# A nanobody against acylphosphatase, side chain by side chain

The target, acylphosphatase: MPTARFIVGGRVQGVCYRASAREQALALGVAGHAVNRRDGSVEVLACGEPAALDALERWLRQGPPAARVDTLSREDLPEQDLHGFHTA

The starting nanobody (VHH): EVQLVESGGGVVQPGGSLRLSCAASGFTLSSYIVYWYRQAAGIERELIASIGPNGETIYVDSVKGRFTISRDNSENTMYLQMNSLRAEDTGLYYCAAQEVKSRRIRTYWGQGTLVTVSS

Backbone model:
């Protein structure tokens, strides 16, 4: 399955970003994880159909209510076979 | 007309309980992530809790074990049961809803309901 890594910067920790990302990913059939990074950013690893990854990226740019997304980067990775979407 | 309306706020003594409601009209809440935020005077809104379309709930540490979020699909309404209330729980409580798997990410906010915990 196509796979991408996103690094999301801004006011994205402590605002339910990872949990909301999980809800969006599950609804899109996207597997992977969302984890807080020490520098205040959130790393999102996403595995799914190309259109689903594009839809998830669109949500990642906005975030949940009260979040502020200042930056988002995407790195396409080799295809992977991941199951479920987890937060850490 | 699309709106979220919070209700159930009021004045309560420390240790008391309140149940807040977030009623939606003009759309169906069951396909949304629903959030509760609170805003104390002079402070930015803070997340309290959320519930997803699949029923998964998230609580911040300060309310975990005291607050319970729930949904009644027949009334198109979400609830926040607040138990063991403390003075620091005083503030305006806002409901927000965000559509899942939407090409246009729509977010709706309520107007807020005031909760005062007086000692």
């Amino acid at each position: 399955m196509p796979t991408a890594r996103f690094i999301v910067g801004g006011r994205v920790q402590g605002v339910c970003y990872r949990a909301s990302a999980r809800e969006q990913a599950l609804a899109l059939g996207v597997a992977g994880h969302a984890v807080n990074r020490r520098d205040g950013s959130v790393e999102v690893l996403a595995c799914g159909e190309p259109a689903a990854l594009d839809a998830l990226e669109r949500w990642l740019r906005q975030g949940p209510p009260a979040a502020r997304v200042d930056t988002l980067s995407r790195e396409d990775l080799p295809e992977q076979d991941l199951h479920g979407f987890h937060t850490a | 007309e699309v709106q979220l309306v919070e209700s159930g706020g009021g004045v309560v003594q420390p240790g008391g309980s309140l149940r807040l409601s977030c009623a939606a009209s003009g759309f169906t809440l069951s396909s949304y992530i629903v959030y509760w935020y609170r805003q104390a005077a002079g402070i930015e809104r803070e997340l309290i809790a959320s519930i997803g379309p699949n029923g998964e709930t998230i609580y911040v540490d300060s309310v975990k074990g005291r607050f319970t979020i729930s949904r009644d699909n027949s009334e198109n309404t979400m609830y926040l049961q607040m138990n063991s209330l403390r003075a620091e729980d005083t503030g305006l409580y806002y409901c927000a809803a965000q559509e899942v798997k939407s090409r246009r990410i729509r977010t709706y906010w309520g107007q807020g309901t005031l909760v005062t915990v007086s000692s």

The site on the target spans a helix carrying A19, S20, R22, E23 and Q24, a second helix carrying R58, W59 and Q62, and the loops around C16 and P65. The nanobody starts with CDR1 and CDR2 against the first helix and CDR3 reaching across both, while framework residues help cover the loops. Numbering runs sequentially along each chain and follows no antibody scheme.

All structures and shifts in binding here are computed, and none has been confirmed by measurement. Each round changes the best nanobody so far, the parent, and is compared with it.

## Around target W59 and P65

If Y35L is introduced into CDR1, as in round 1, binding is predicted to weaken. The parent's tyrosine hydrogen-bonds to target S20 and lies against C16, P64 and P65. Leucine is shorter and has neither ring nor hydroxyl, which may explain the loss, although the variant cannot be placed reliably on the target. Y35 stays.

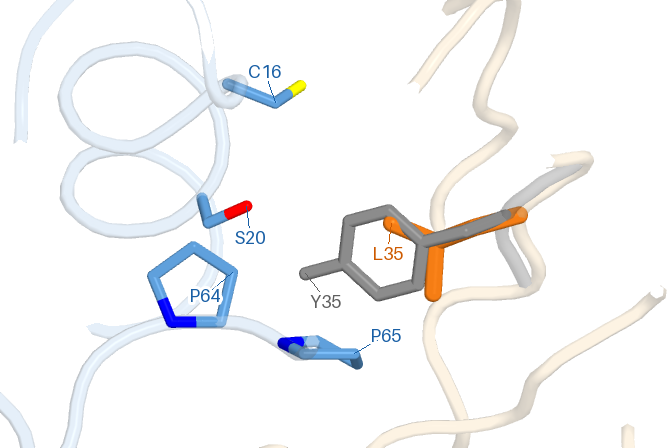
Y35L laid onto the parent's pose, with the old side chain in gray, the new one in orange, and target C16, S20, P64 and P65 in blue. Dashes in these pictures mark polar contacts in a single prediction; the discussion ignores those that don't recur across predictions.

Round 2 changes CDR3 with I105T, and the predicted hold is neither tighter nor looser. Threonine rests against target W59 and Q62 as isoleucine does, so a smaller branched side chain seems to do much the same job. The change is not kept.

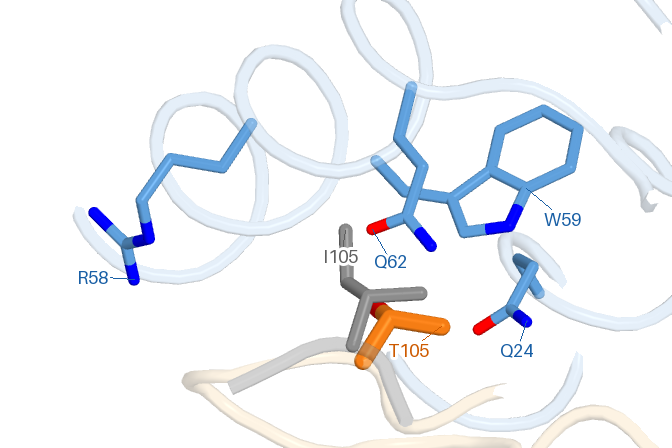
I105T beside target Q24, R58, W59 and Q62.

With Q98F in round 3, predicted binding goes down sharply. This CDR3 glutamine hydrogen-bonds to target W59 and the backbone of G63 while leaning on P65. The variant has no dependable pose, but a bulky ring unable to make those bonds is probably a poor substitute. The parent stands.

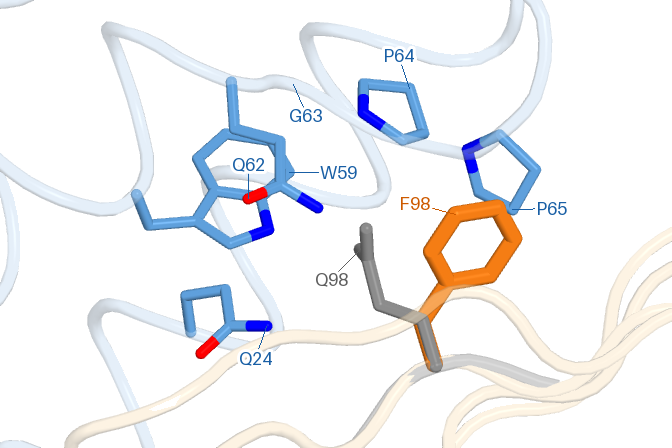
Q98F laid onto the parent's pose, among target W59, Q62, G63, P64 and P65.

If G52F in CDR2 and I105N in CDR3 go in together, in round 4, binding is expected to improve. Where glycine only grazes target E23, phenylalanine covers C16, A19, S20 and E23. Asparagine stays against target W59 and adds a hydrogen bond to Q24 and a backbone hydrogen bond to Q62. Nearby, binder E56 no longer sits close to the like charge of target E23, and binder I58 leaves target A19. Either change could be responsible, and both pass into the new parent.

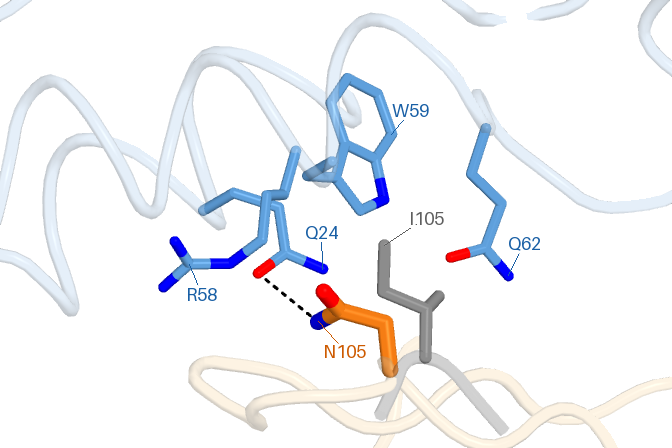
I105N with target Q24, R58, W59 and Q62.

The changes in round 5 are Q98P and K101Y, both in CDR3, and the modelled hold is far looser. Proline cannot reproduce the glutamine's bonds to target W59 and G63, and it constrains the backbone. Tyrosine replaces a lysine lying along target A27 and L28. Round 3 makes position 98 the natural suspect, but there is no trustworthy pose and the effects cannot be separated. Neither is kept.

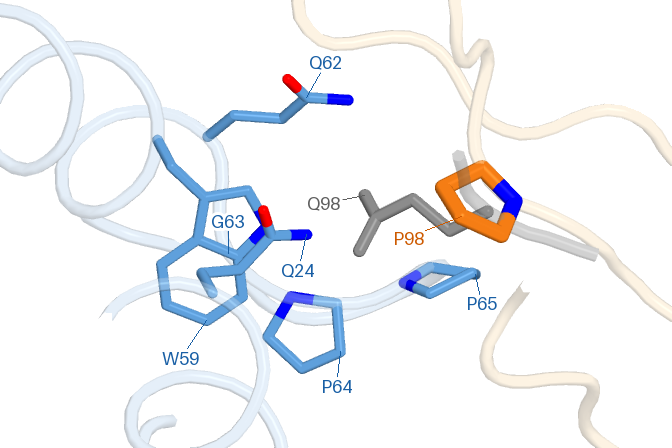
Q98P laid onto the parent's pose, near target W59, G63 and P65.

## The helix face at target S20 and E23

With I33V in round 6, computed binding goes down. The CDR1 isoleucine sits against target S20 and E23, whereas valine, a carbon smaller, only brushes E23. That extra reach appears to matter for closing onto the helix, and I33 stays.

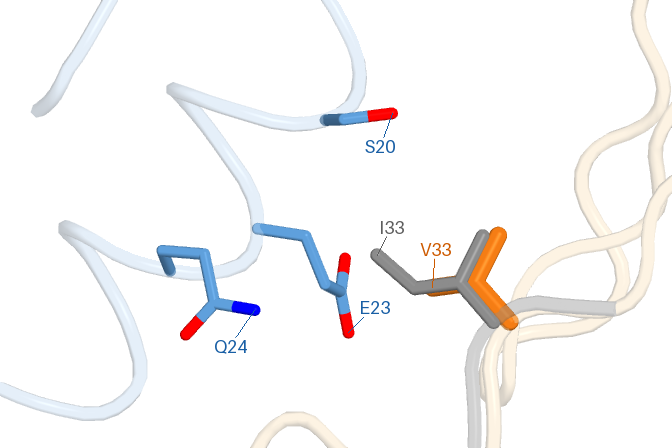
I33V facing target S20, E23 and Q24.

If P53L is introduced into CDR2, in round 7, binding is predicted to improve. Both residues touch target E23, but leucine adds a backbone hydrogen bond to it, plausibly because it has the amide hydrogen that proline lacks. The gain comes even though binder Y35 loses touch with target C16, and binder F52 with target S20. L53 joins the parent.

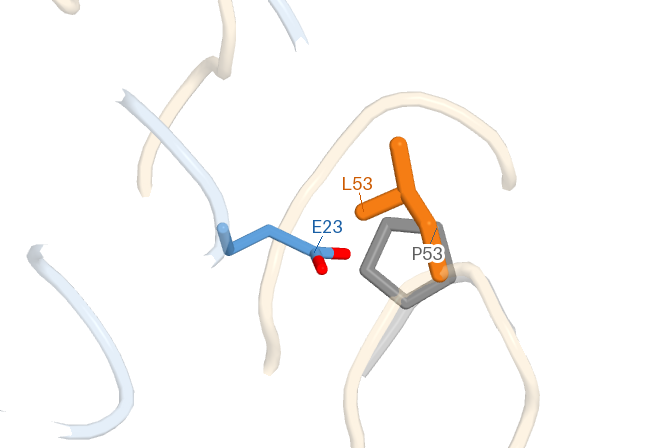
P53L next to target E23.

Round 8 changes the neighbouring position with N54R, leaving the predicted hold about the same. Asparagine hardly meets target E23, and arginine ends up near the like charge of target R22. Any repulsion seems to cost little, perhaps because a flexible side chain at the rim can stay solvated. The parent keeps N54.

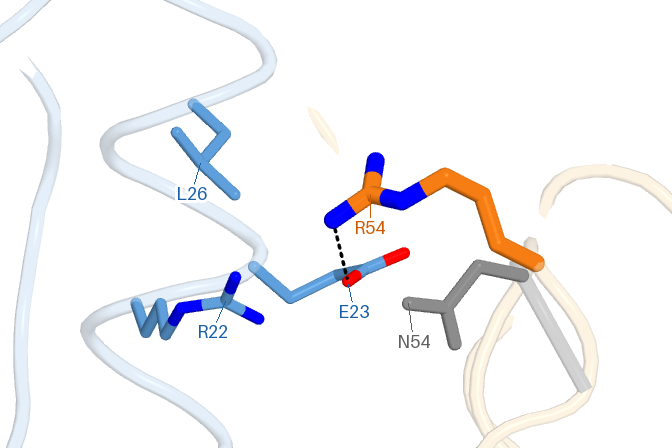
N54R with target R22, E23 and L26.

With I33Y in round 9, predicted binding falls steeply. No reliable pose emerges, but the space isoleucine fills against target S20 and E23 is probably too tight for an aromatic ring. Taken with valine, this suggests a narrow size preference, and I33 remains.

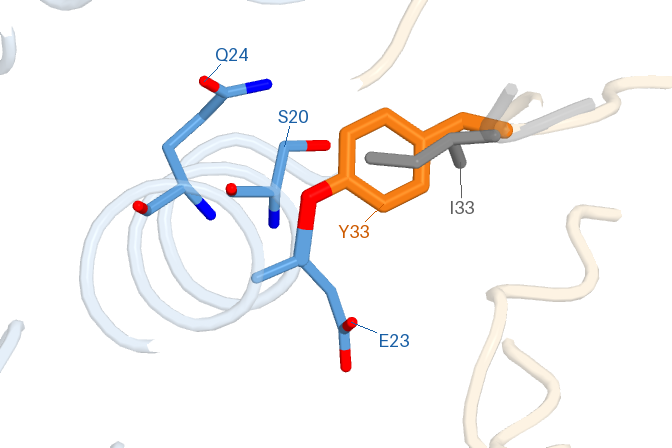
I33Y beside target S20, E23 and Q24.

## From target Q24 across to the proline loop

If K101S is made in CDR3, in round 10, binding is expected to improve. Lysine touches target A27 and makes a backbone hydrogen bond to Q24, while serine merely skims Q24. The contacts therefore do not explain the gain. S101 is carried forward.

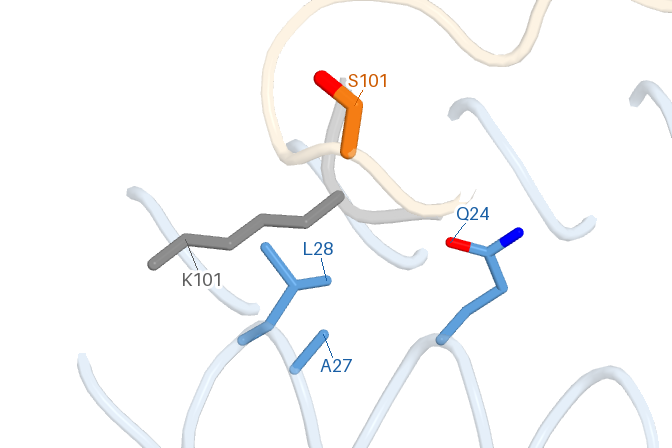
K101S near target Q24, A27 and L28.

Round 11 pairs F52L with N105Q, and the computed hold is looser. Leucine keeps target A19 and E23 but misses C16, which also loses binder I58 while regaining binder Y35. Glutamine still rests on target W59, without asparagine's hydrogen bonds to Q24 and Q62. Either reduced coverage or an amide set too far out could be the cause, and both changes are dropped.

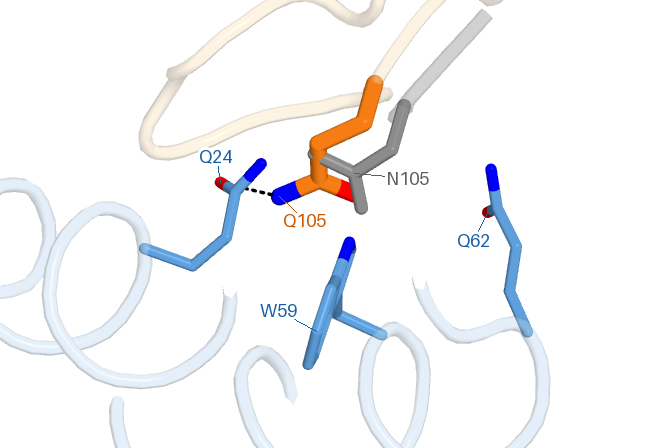
N105Q against target Q24, W59 and Q62.

When round 12 tries Y35L on the current parent, predicted binding goes down a long way. The tyrosine here bonds to target S20 and lies against P64 and P65, and the leucine variant again cannot be placed with confidence. The gains elsewhere evidently do not make Y35 dispensable, so it stays.

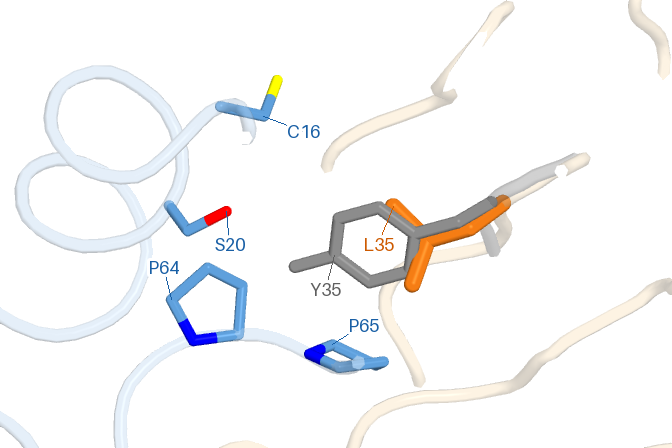
Y35L laid onto the parent's pose, with target C16, S20, P64 and P65.

If N105I and T107S are introduced into CDR3, in round 13, binding is predicted to weaken. Isoleucine touches target W59 and Q62 but gives up asparagine's hydrogen bonds. The parent's threonine bonds to target Q62 and leans on P65, whereas serine scarcely reaches either. Both losses could contribute, and the parent is unchanged.

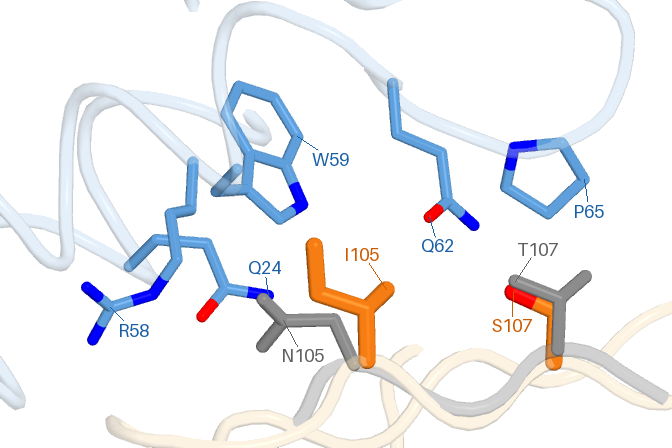
N105I and T107S with target Q24, R58, W59, Q62 and P65.

## Target C16 and the two helices

The change in round 14 is S50I in CDR2, and the modelled hold is much looser. Isoleucine presses on target C16, which serine only grazes, but binder I33 loses target S20 and binder L47 loses target V15. The added bulk may wedge its neighbours off the surface, so the parent keeps serine.

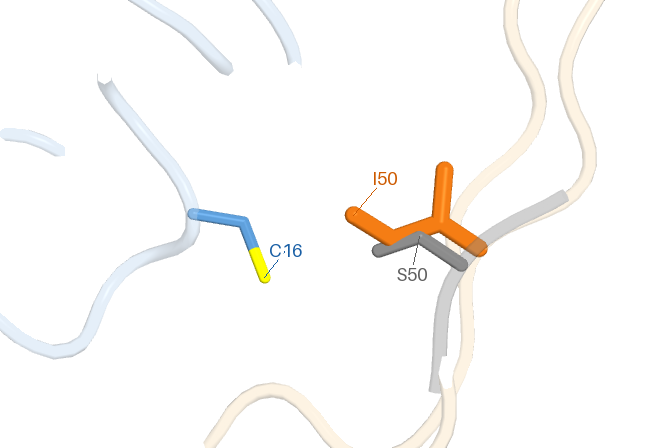
S50I beside target C16.

With N105L in round 15, predicted binding goes down. Leucine lies against target R58 and W59 and retains the backbone bond to Q62, but loses the hydrogen bond to Q24. Binder S101 picks up a backbone bond to Q24, apparently without making up the difference. As a lone change, this is the clearest sign that asparagine's short polar side chain is useful here. N105 stays.

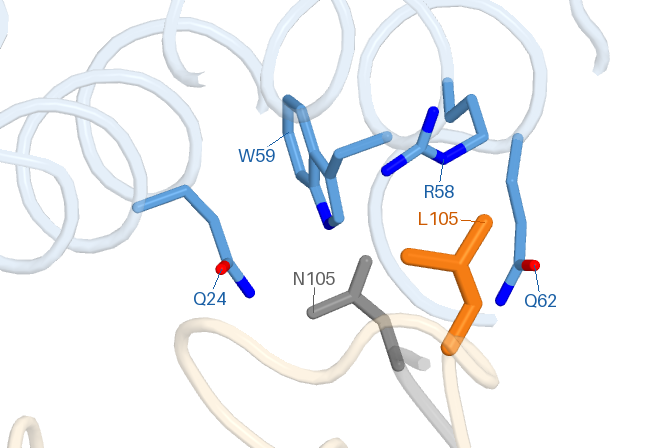
N105L among target Q24, R58, W59 and Q62.

If V100N goes into CDR3, in round 16, binding is expected to weaken greatly. Valine sits against target Q24, while asparagine makes only glancing contact with E23, Q24 and A27, and binder I33 slips off target S20. A compact nonpolar group seems to seat better here, even against a polar residue. V100 is retained.

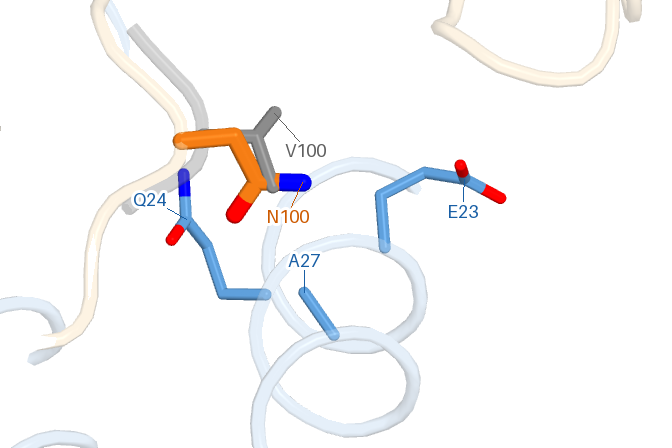
V100N with target E23, Q24 and A27.

Round 17 changes CDR1 with I33E and Y35F, and the predicted hold is far looser. Glutamate hydrogen-bonds to target S20 but loses contact with E23, whose negative charge may disfavor it. Phenylalanine covers target C16, P64 and P65 but lacks the hydroxyl that bonds to S20. The blame cannot be divided, and neither change is kept.

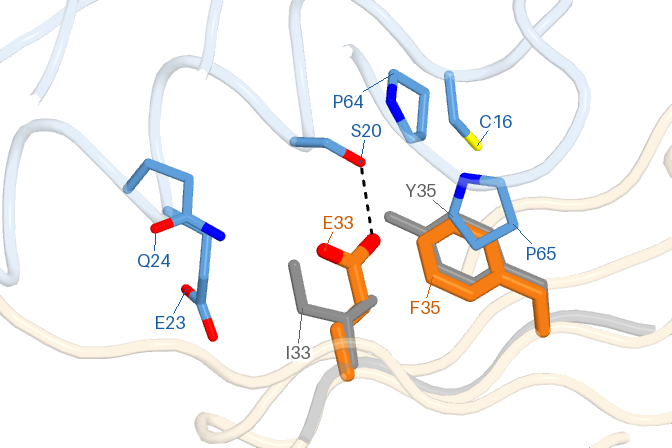
I33E and Y35F with target C16, S20, E23, Q24, P64 and P65.

## The whole interface

The best design overall is the parent from round 10, which carries G52F, P53L, K101S and I105N. Its interface is modelled with confidence, and it is predicted to bind far better than the start.

Its sequence: EVQLVESGGGVVQPGGSLRLSCAASGFTLSSYIVYWYRQAAGIERELIASIFLNGETIYVDSVKGRFTISRDNSENTMYLQMNSLRAEDTGLYYCAAQEVSSRRNRTYWGQGTLVTVSS

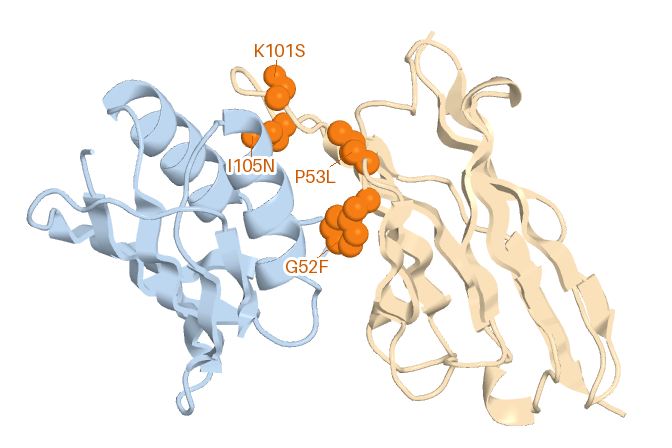
The final complex, with the target in pale blue, the binder in pale orange, and side chains that differ from the start as orange spheres.

Around target P65, the predictions favor close packing combined with well-placed hydrogen bonds. That means tyrosine at binder position 35, reaching target S20, and glutamine at 98, reaching target W59 and G63. Binder Y37, A96, T107 and W109 complete this enclosure, though none is varied alone. Beside it, asparagine is preferred at binder 105, where it links target Q24 and Q62.

Along the first helix, the predictions favor nonpolar side chains of fitting size: isoleucine at binder 33, valine at 100, and leucine at 53 with its backbone bond to target E23. Phenylalanine at binder 52 spans target C16 to E23, although its contribution is never isolated. Serine does better than isoleucine at binder 50 and better than lysine at 101.

The changes to avoid, on these predictions, are shrinking or enlarging binder I33, adding bulk at 50, making 100 polar, and trading the hydrogen-bonding side chains at 35, 98 and 105 for purely hydrophobic ones.